The target is a ParB/Spo0J HTH domain-containing protein from Candidatus Roizmanbacteria.

Target sequence: MNDQLRERLLAFSTDKDIFNKAKQLLLLRKEYQLKIKDIADVFQVKSSYICQLMRLNRLPEMIKDGYYGKQINISLLFIISRLRSEQDIVNAYEKILQSGFSVAQTESLVREILYKIKDKGDYLNREEIKGLFKLIKDVNPDLMIKFRQTKIKTLLRIEMKGNLETTSTLIRRIIS

Starting binder sequence: MEEKVEEVLEEFGEEAKEFVKELVEELKELGDIQENIEADDLVEEAVEGAEDSVEGFEELLDFLGDDVYYFFFDYFFDFE

All structures and binding outcomes here were computed rather than measured.

The first design changed the binder's Gln34 to Pro, Leu42 to Ile and Phe77 to Tyr. Gln34 had rested against the target's Tyr123 and hydrogen-bonded to its Gln149, Leu42 had leaned on its Arg148, and Phe77 had grazed its Arg29. The combination was predicted to be highly deleterious. The binder could not be placed reliably, so no single change could be blamed, and the start remained the running best.

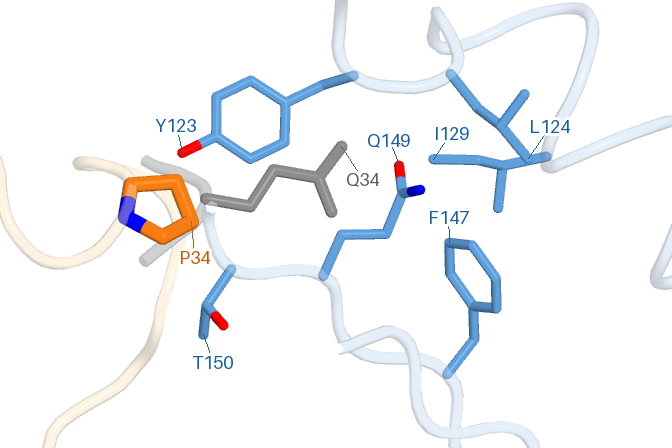
Gln34 to Pro near the target's Tyr123 and Gln149, with the old side chain gray, the new one orange and target residues blue. These views use one predicted model apiece and draw its polar contacts as dashes; the description keeps to bonds found in a majority of the models.

Next came Glu22 to Asp, Asp41 to Pro and Phe79 to Leu. Glu22 had hydrogen-bonded to the target's Ser47 and Ser48, Asp41 had no steady partner, and Phe79 had brushed the target's Arg84. Predicted binding was far weaker, with no dependable arrangement. The shorter Asp may have fallen short of the serines, or proline may have disturbed the binder's third helix.

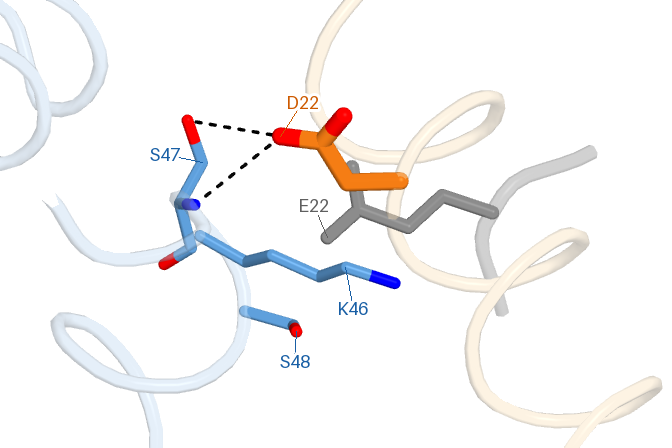
Glu22 to Asp beside the target's Lys46, Ser47 and Ser48.

Another design paired Gln34 to Pro, at the contact with the target's Tyr123 and Gln149, with Ala50 to Val, in a loop with no lasting target contact. The modelled interface deteriorated sharply. With the binder's position uncertain, contacts offered no explanation, and the pair was dropped.

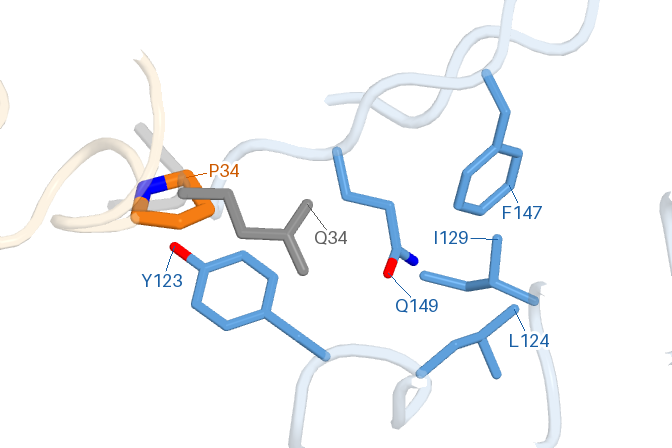
Gln34 to Pro with the target's Tyr123, Phe147 and Gln149.

Glu15 to Phe and Asp78 to Gln followed. Glu15 had lain at the edge of the target's Lys37, and Asp78 had formed a salt bridge with its Arg29. Together they were predicted to impair binding severely, and no trustworthy complex emerged. Removing acids from beside positively charged target residues may have cost attraction.

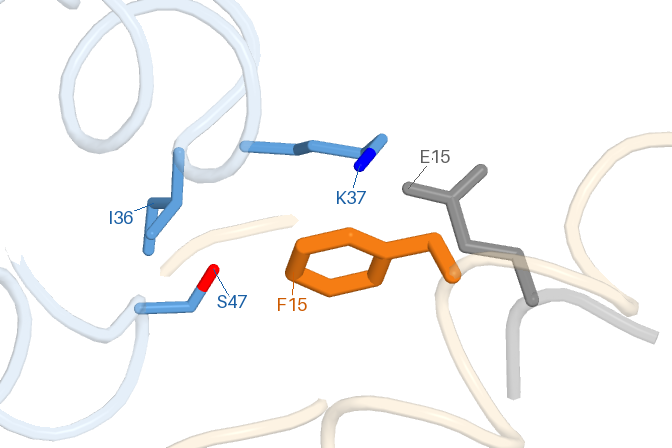
Glu15 to Phe near the target's Ile36, Lys37 and Ser47.

The binder's fifth helix then received Asp67 to Ile, Tyr70 to Glu and Asp74 to Ile. Asp67 had made salt bridges with the target's Arg55 and Arg82, Asp74 with its Arg55 and Arg58, and Tyr70 had lain against its Arg84. The set was predicted to be very harmful, leaving the binding mode unresolved. Isoleucine cannot pair with arginine as aspartate does, a plausible reason for the loss.

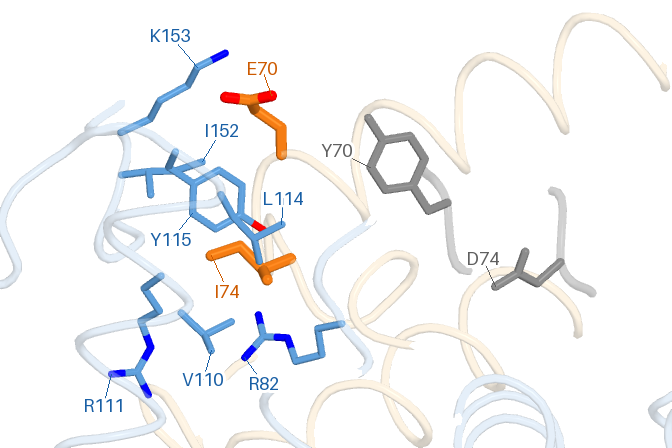
Asp74 to Ile and Tyr70 to Glu, overlaid on the earlier design's pose, with the target's Arg82, Leu114 and Tyr115 drawn.

The next design combined Phe19 to Trp, Ile33 to Gln and Gly65 to Phe. Phe19 had sat against the target's Ser47 and Ser48, Ile33 against its Thr150, and Gly65 had skimmed its Tyr115 and Ile152. This binder was predicted to bind far more weakly and found no convincing position. Added bulk at 19 or 65 may have crowded the fit, or polar Gln may have suited the threonine less well.

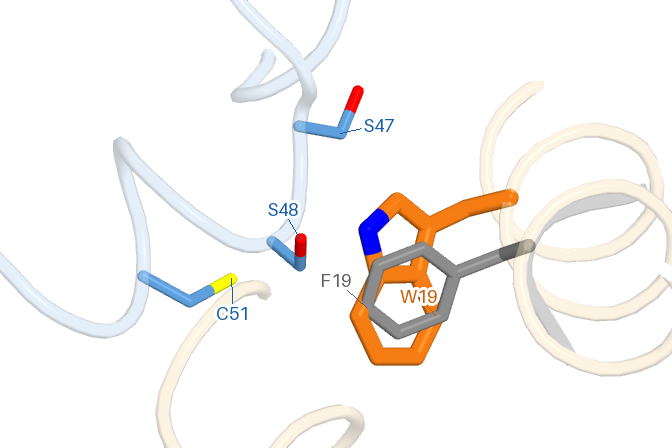
Phe19 to Trp, overlaid on the earlier design's pose, beside the target's Ser47, Ser48 and Cys51.

Asp62 to Glu, Tyr70 to Asp and Phe79 to Glu were tested together. Asp62 had paired with the target's Lys153, while Tyr70 and, faintly, Phe79 had touched its Arg84. The predicted effect was strongly deleterious, with no reliable placement. Extra negative charge was not enough, perhaps because an aromatic ring offers arginine a broad surface that a small acid lacks.

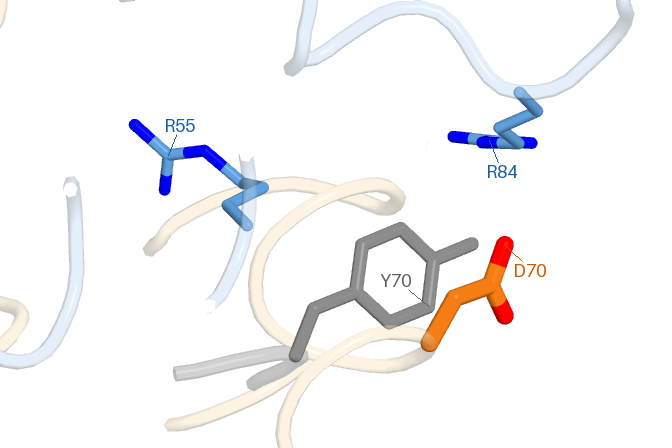
Tyr70 to Asp with the target's Arg55 and Arg84.

Then came Glu15 to Arg, Tyr70 to Leu and Asp74 to Trp, at residues that had faced the target's Lys37, its Arg84, and its Arg55 and Arg58, respectively. Again the modelled interface deteriorated greatly, and its geometry was uncertain. Losing two acids and adding an arginine probably worked against binding to so positive a surface.

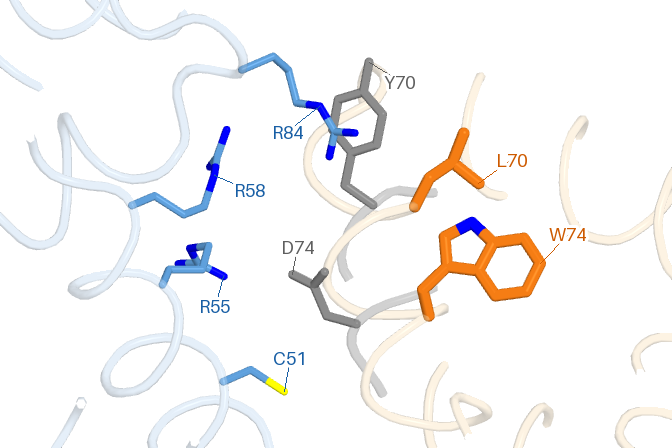
Asp74 to Trp and Tyr70 to Leu near the target's Arg55, Arg58 and Arg84.

Phe19 to Val and Gln34 to Met altered the contacts with the target's Ser47 and Ser48 and with its Tyr123 and Gln149. The pair was predicted to weaken binding drastically, and no credible fit was found. Valine may have been too small to cover the serines, although its effect was not separated from methionine's.

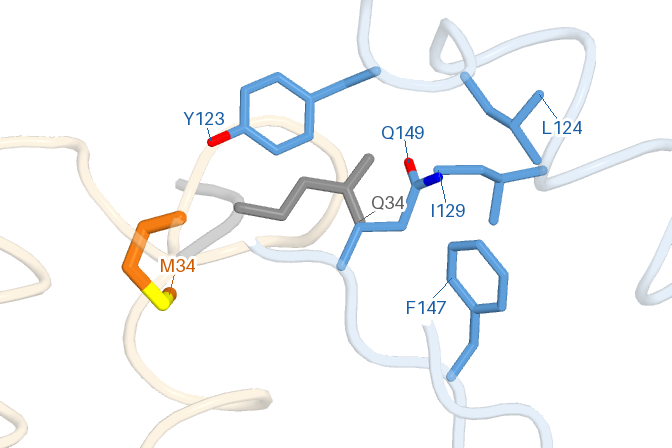
Gln34 to Met beside the target's Tyr123 and Gln149.

The following design made Leu23 to Tyr, Ile33 to Gln and Phe79 to Tyr. Ile33 had rested on the target's Thr150, while Leu23 and Phe79 had only glanced off its Ser48 and Arg84. These changes were predicted to do considerable harm, and the binder's location was unclear. Both designs with Gln33 had fared badly, hinting that a hydrophobic side chain suited that spot.

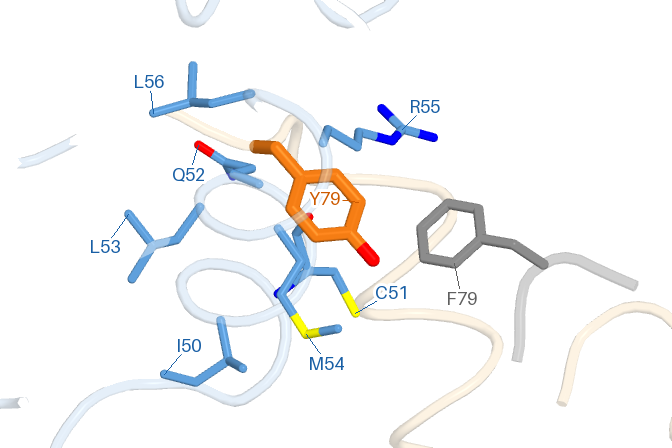
Phe79 to Tyr, overlaid on the earlier design's pose, with the target's Cys51, Gln52 and Arg55 drawn.

Asn36 to Gln was tried with Tyr75 to Leu. Asn36 had no steady target contact, whereas Tyr75 had nestled against the target's Ile36, Ser47 and Cys51. Binding was predicted to be heavily impaired, with no settled arrangement. The lost ring was the likelier cause, since leucine would cover less of that partly nonpolar patch.

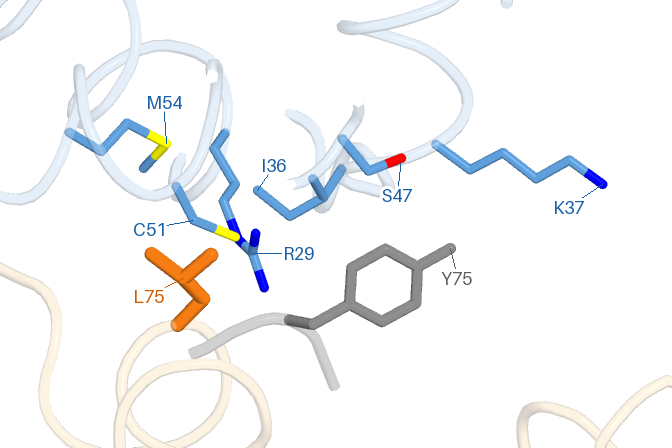
Tyr75 to Leu, overlaid on the earlier design's pose, near the target's Ile36, Ser47 and Cys51.

Phe19 to Tyr, Asp32 to Phe and Glu45 to Asp came next. Phe19 had covered the target's Ser47 and Ser48, and Asp32 and Glu45 had formed salt bridges with its Arg111 and Arg148, respectively. The design was predicted to bind much more weakly and could not be positioned with any certainty. Removing one acid and shortening another may have undone those bridges. The start was still the running best.

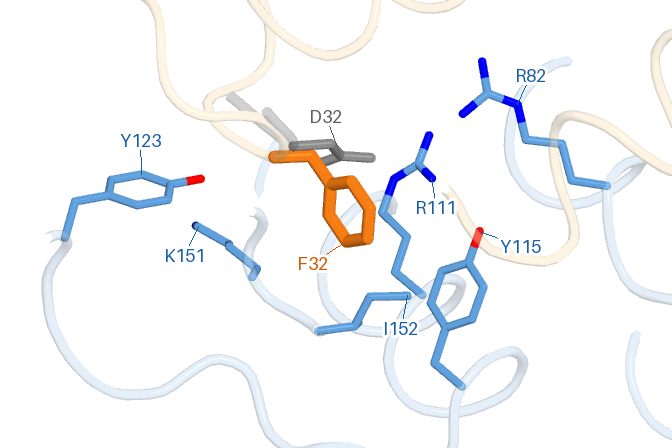
Asp32 to Phe among the target's Arg82, Arg111 and Lys151.

Another design carried Glu26 to Gln, Gln34 to Pro and Asp41 to Glu. Glu26 had grazed the target's Lys46 and Ser48, Gln34 had engaged its Tyr123 and Gln149, and Asp41 had no regular partner. The trio was predicted to be beneficial and became the running best.

Gln26 now lay against the target's Gln52, Pro34 kept the contact with its Tyr123 but lost Gln149, and Glu41 stayed free. The binder's Leu30 and Asp32 gained contacts with the target's Arg82, the latter a salt bridge. Backbone hydrogen bonds from the binder's Gly31 and Ile33 to the target's Tyr123 disappeared, and Gly31 bonded to its Arg111 instead. This reseated loop may explain the gain. Since Pro34 had also appeared in two much weaker designs, its companions evidently mattered.

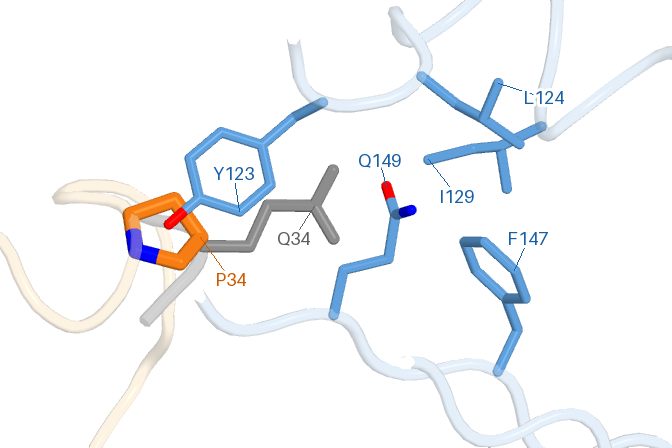
Gln34 to Pro alongside the target's Tyr123, Leu124 and Gln149.

From this new running best came Gln26 to Glu, Pro34 to Gln and Phe77 to Tyr. The old residues had touched the target's Gln52, Tyr123 and, through a backbone hydrogen bond, Arg29, respectively. The changes were predicted to be markedly deleterious and were discarded.

Glu26 hydrogen-bonded to the target's Gln52, and Gln34 to its Leu124 and Gln149, but Tyr77 had no steady contact. The binder's Leu30 left the target's Arg82, Gly31 left its Arg111, and Asp74 lost its bond to Arg29. The new hydrogen bonds apparently did not make up for those arginine contacts.

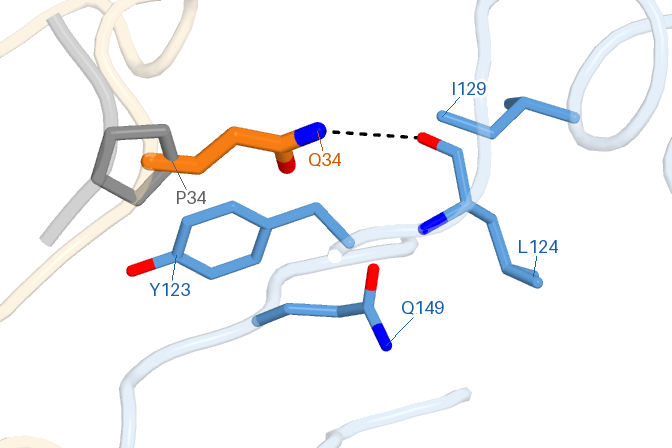
Pro34 to Gln with the target's Tyr123, Leu124 and Gln149.

Glu15 to Asp, Leu30 to Arg and Leu42 to Trp were then applied to the running best. Glu15 had brushed the target's Lys37, Leu30 had lain against its Arg82, and Leu42 against its Arg148. The modelled interface deteriorated badly, so none was kept.

Asp15 gained a salt bridge with the target's Lys37, and Trp42 still touched its Arg148. Arg30 paired with the target's Glu107 but also came close to its Arg82, and repulsion there may have outweighed the new bridges. The binder's Gly31 again lost its bond to the target's Arg111.

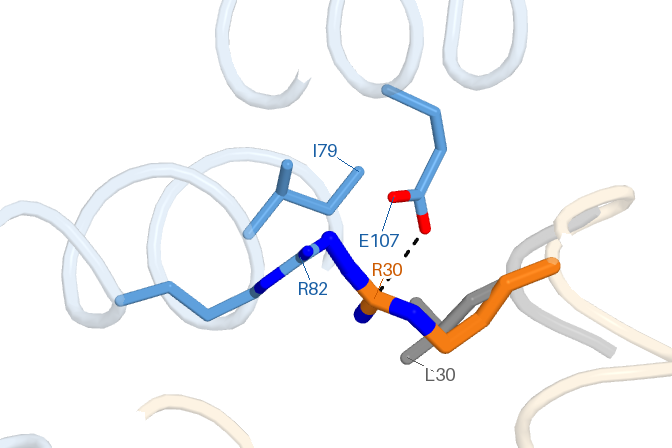
Leu30 to Arg near the target's Ile79, Arg82 and Glu107.

Phe12 to Lys and Leu23 to Val were also made on the running best. Phe12, in a loop, had no steady target contact, and Leu23 had only skimmed the target's Ser48. The pair was predicted to improve binding and was carried forward.

The contacts did not explain why. Lys12 sat near the target's like-charged Lys35, Val23 had no lasting partner, and salt bridges from the binder's Asp62 to the target's Lys153 and from Asp74 to its Arg55 vanished. An effect on the binder's own fold was possible.

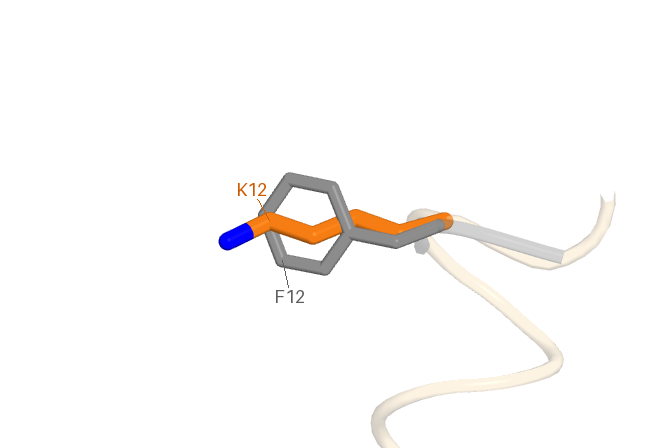
Phe12 to Lys, with no target residue close enough to be drawn.

That design was the best overall, with a confidently modelled interface and far better predicted binding than the start. It carried Phe12 to Lys, Leu23 to Val, Glu26 to Gln, Gln34 to Pro and Asp41 to Glu.

Final binder sequence: MEEKVEEVLEEKGEEAKEFVKEVVEQLKELGDIPENIEADELVEEAVEGAEDSVEGFEELLDFLGDDVYYFFFDYFFDFE

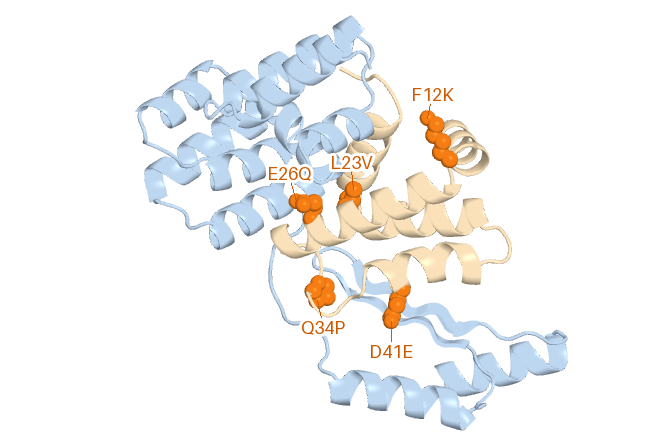
The final complex, with the target pale blue, the binder pale orange and side chains that differ from the start as orange spheres.

The predictions favored a binder that met this target's arginines with acids: Asp32 for the target's Arg82 and Arg111, Glu45 for Arg148, Glu59 for Arg157, Asp67 for Arg55 and Arg82, and Asp74 for Arg58. The binder's Glu22 added hydrogen bonds to the backbone of the target's Ser47 and Ser48.

Aromatic side chains supplied much of the remaining contact. The binder's Phe19, Phe71 and Tyr75 covered the target's surface around Ser47 and Cys51, Phe63 lay across its Arg148, Thr150 and Leu155, and Tyr70 met its Arg84. The better designs also combined Gln26 and Pro34 with hydrophobic Leu30 and Ile33, seating the binder's loop against the target's Arg82 and Arg111.

The predictions argued against removing or shortening the interface acids, replacing the rings at binder positions 19, 70 and 75, and putting positive charge beside the target's Arg82. Because changes always came in groups, these preferences remain inferences rather than isolated effects.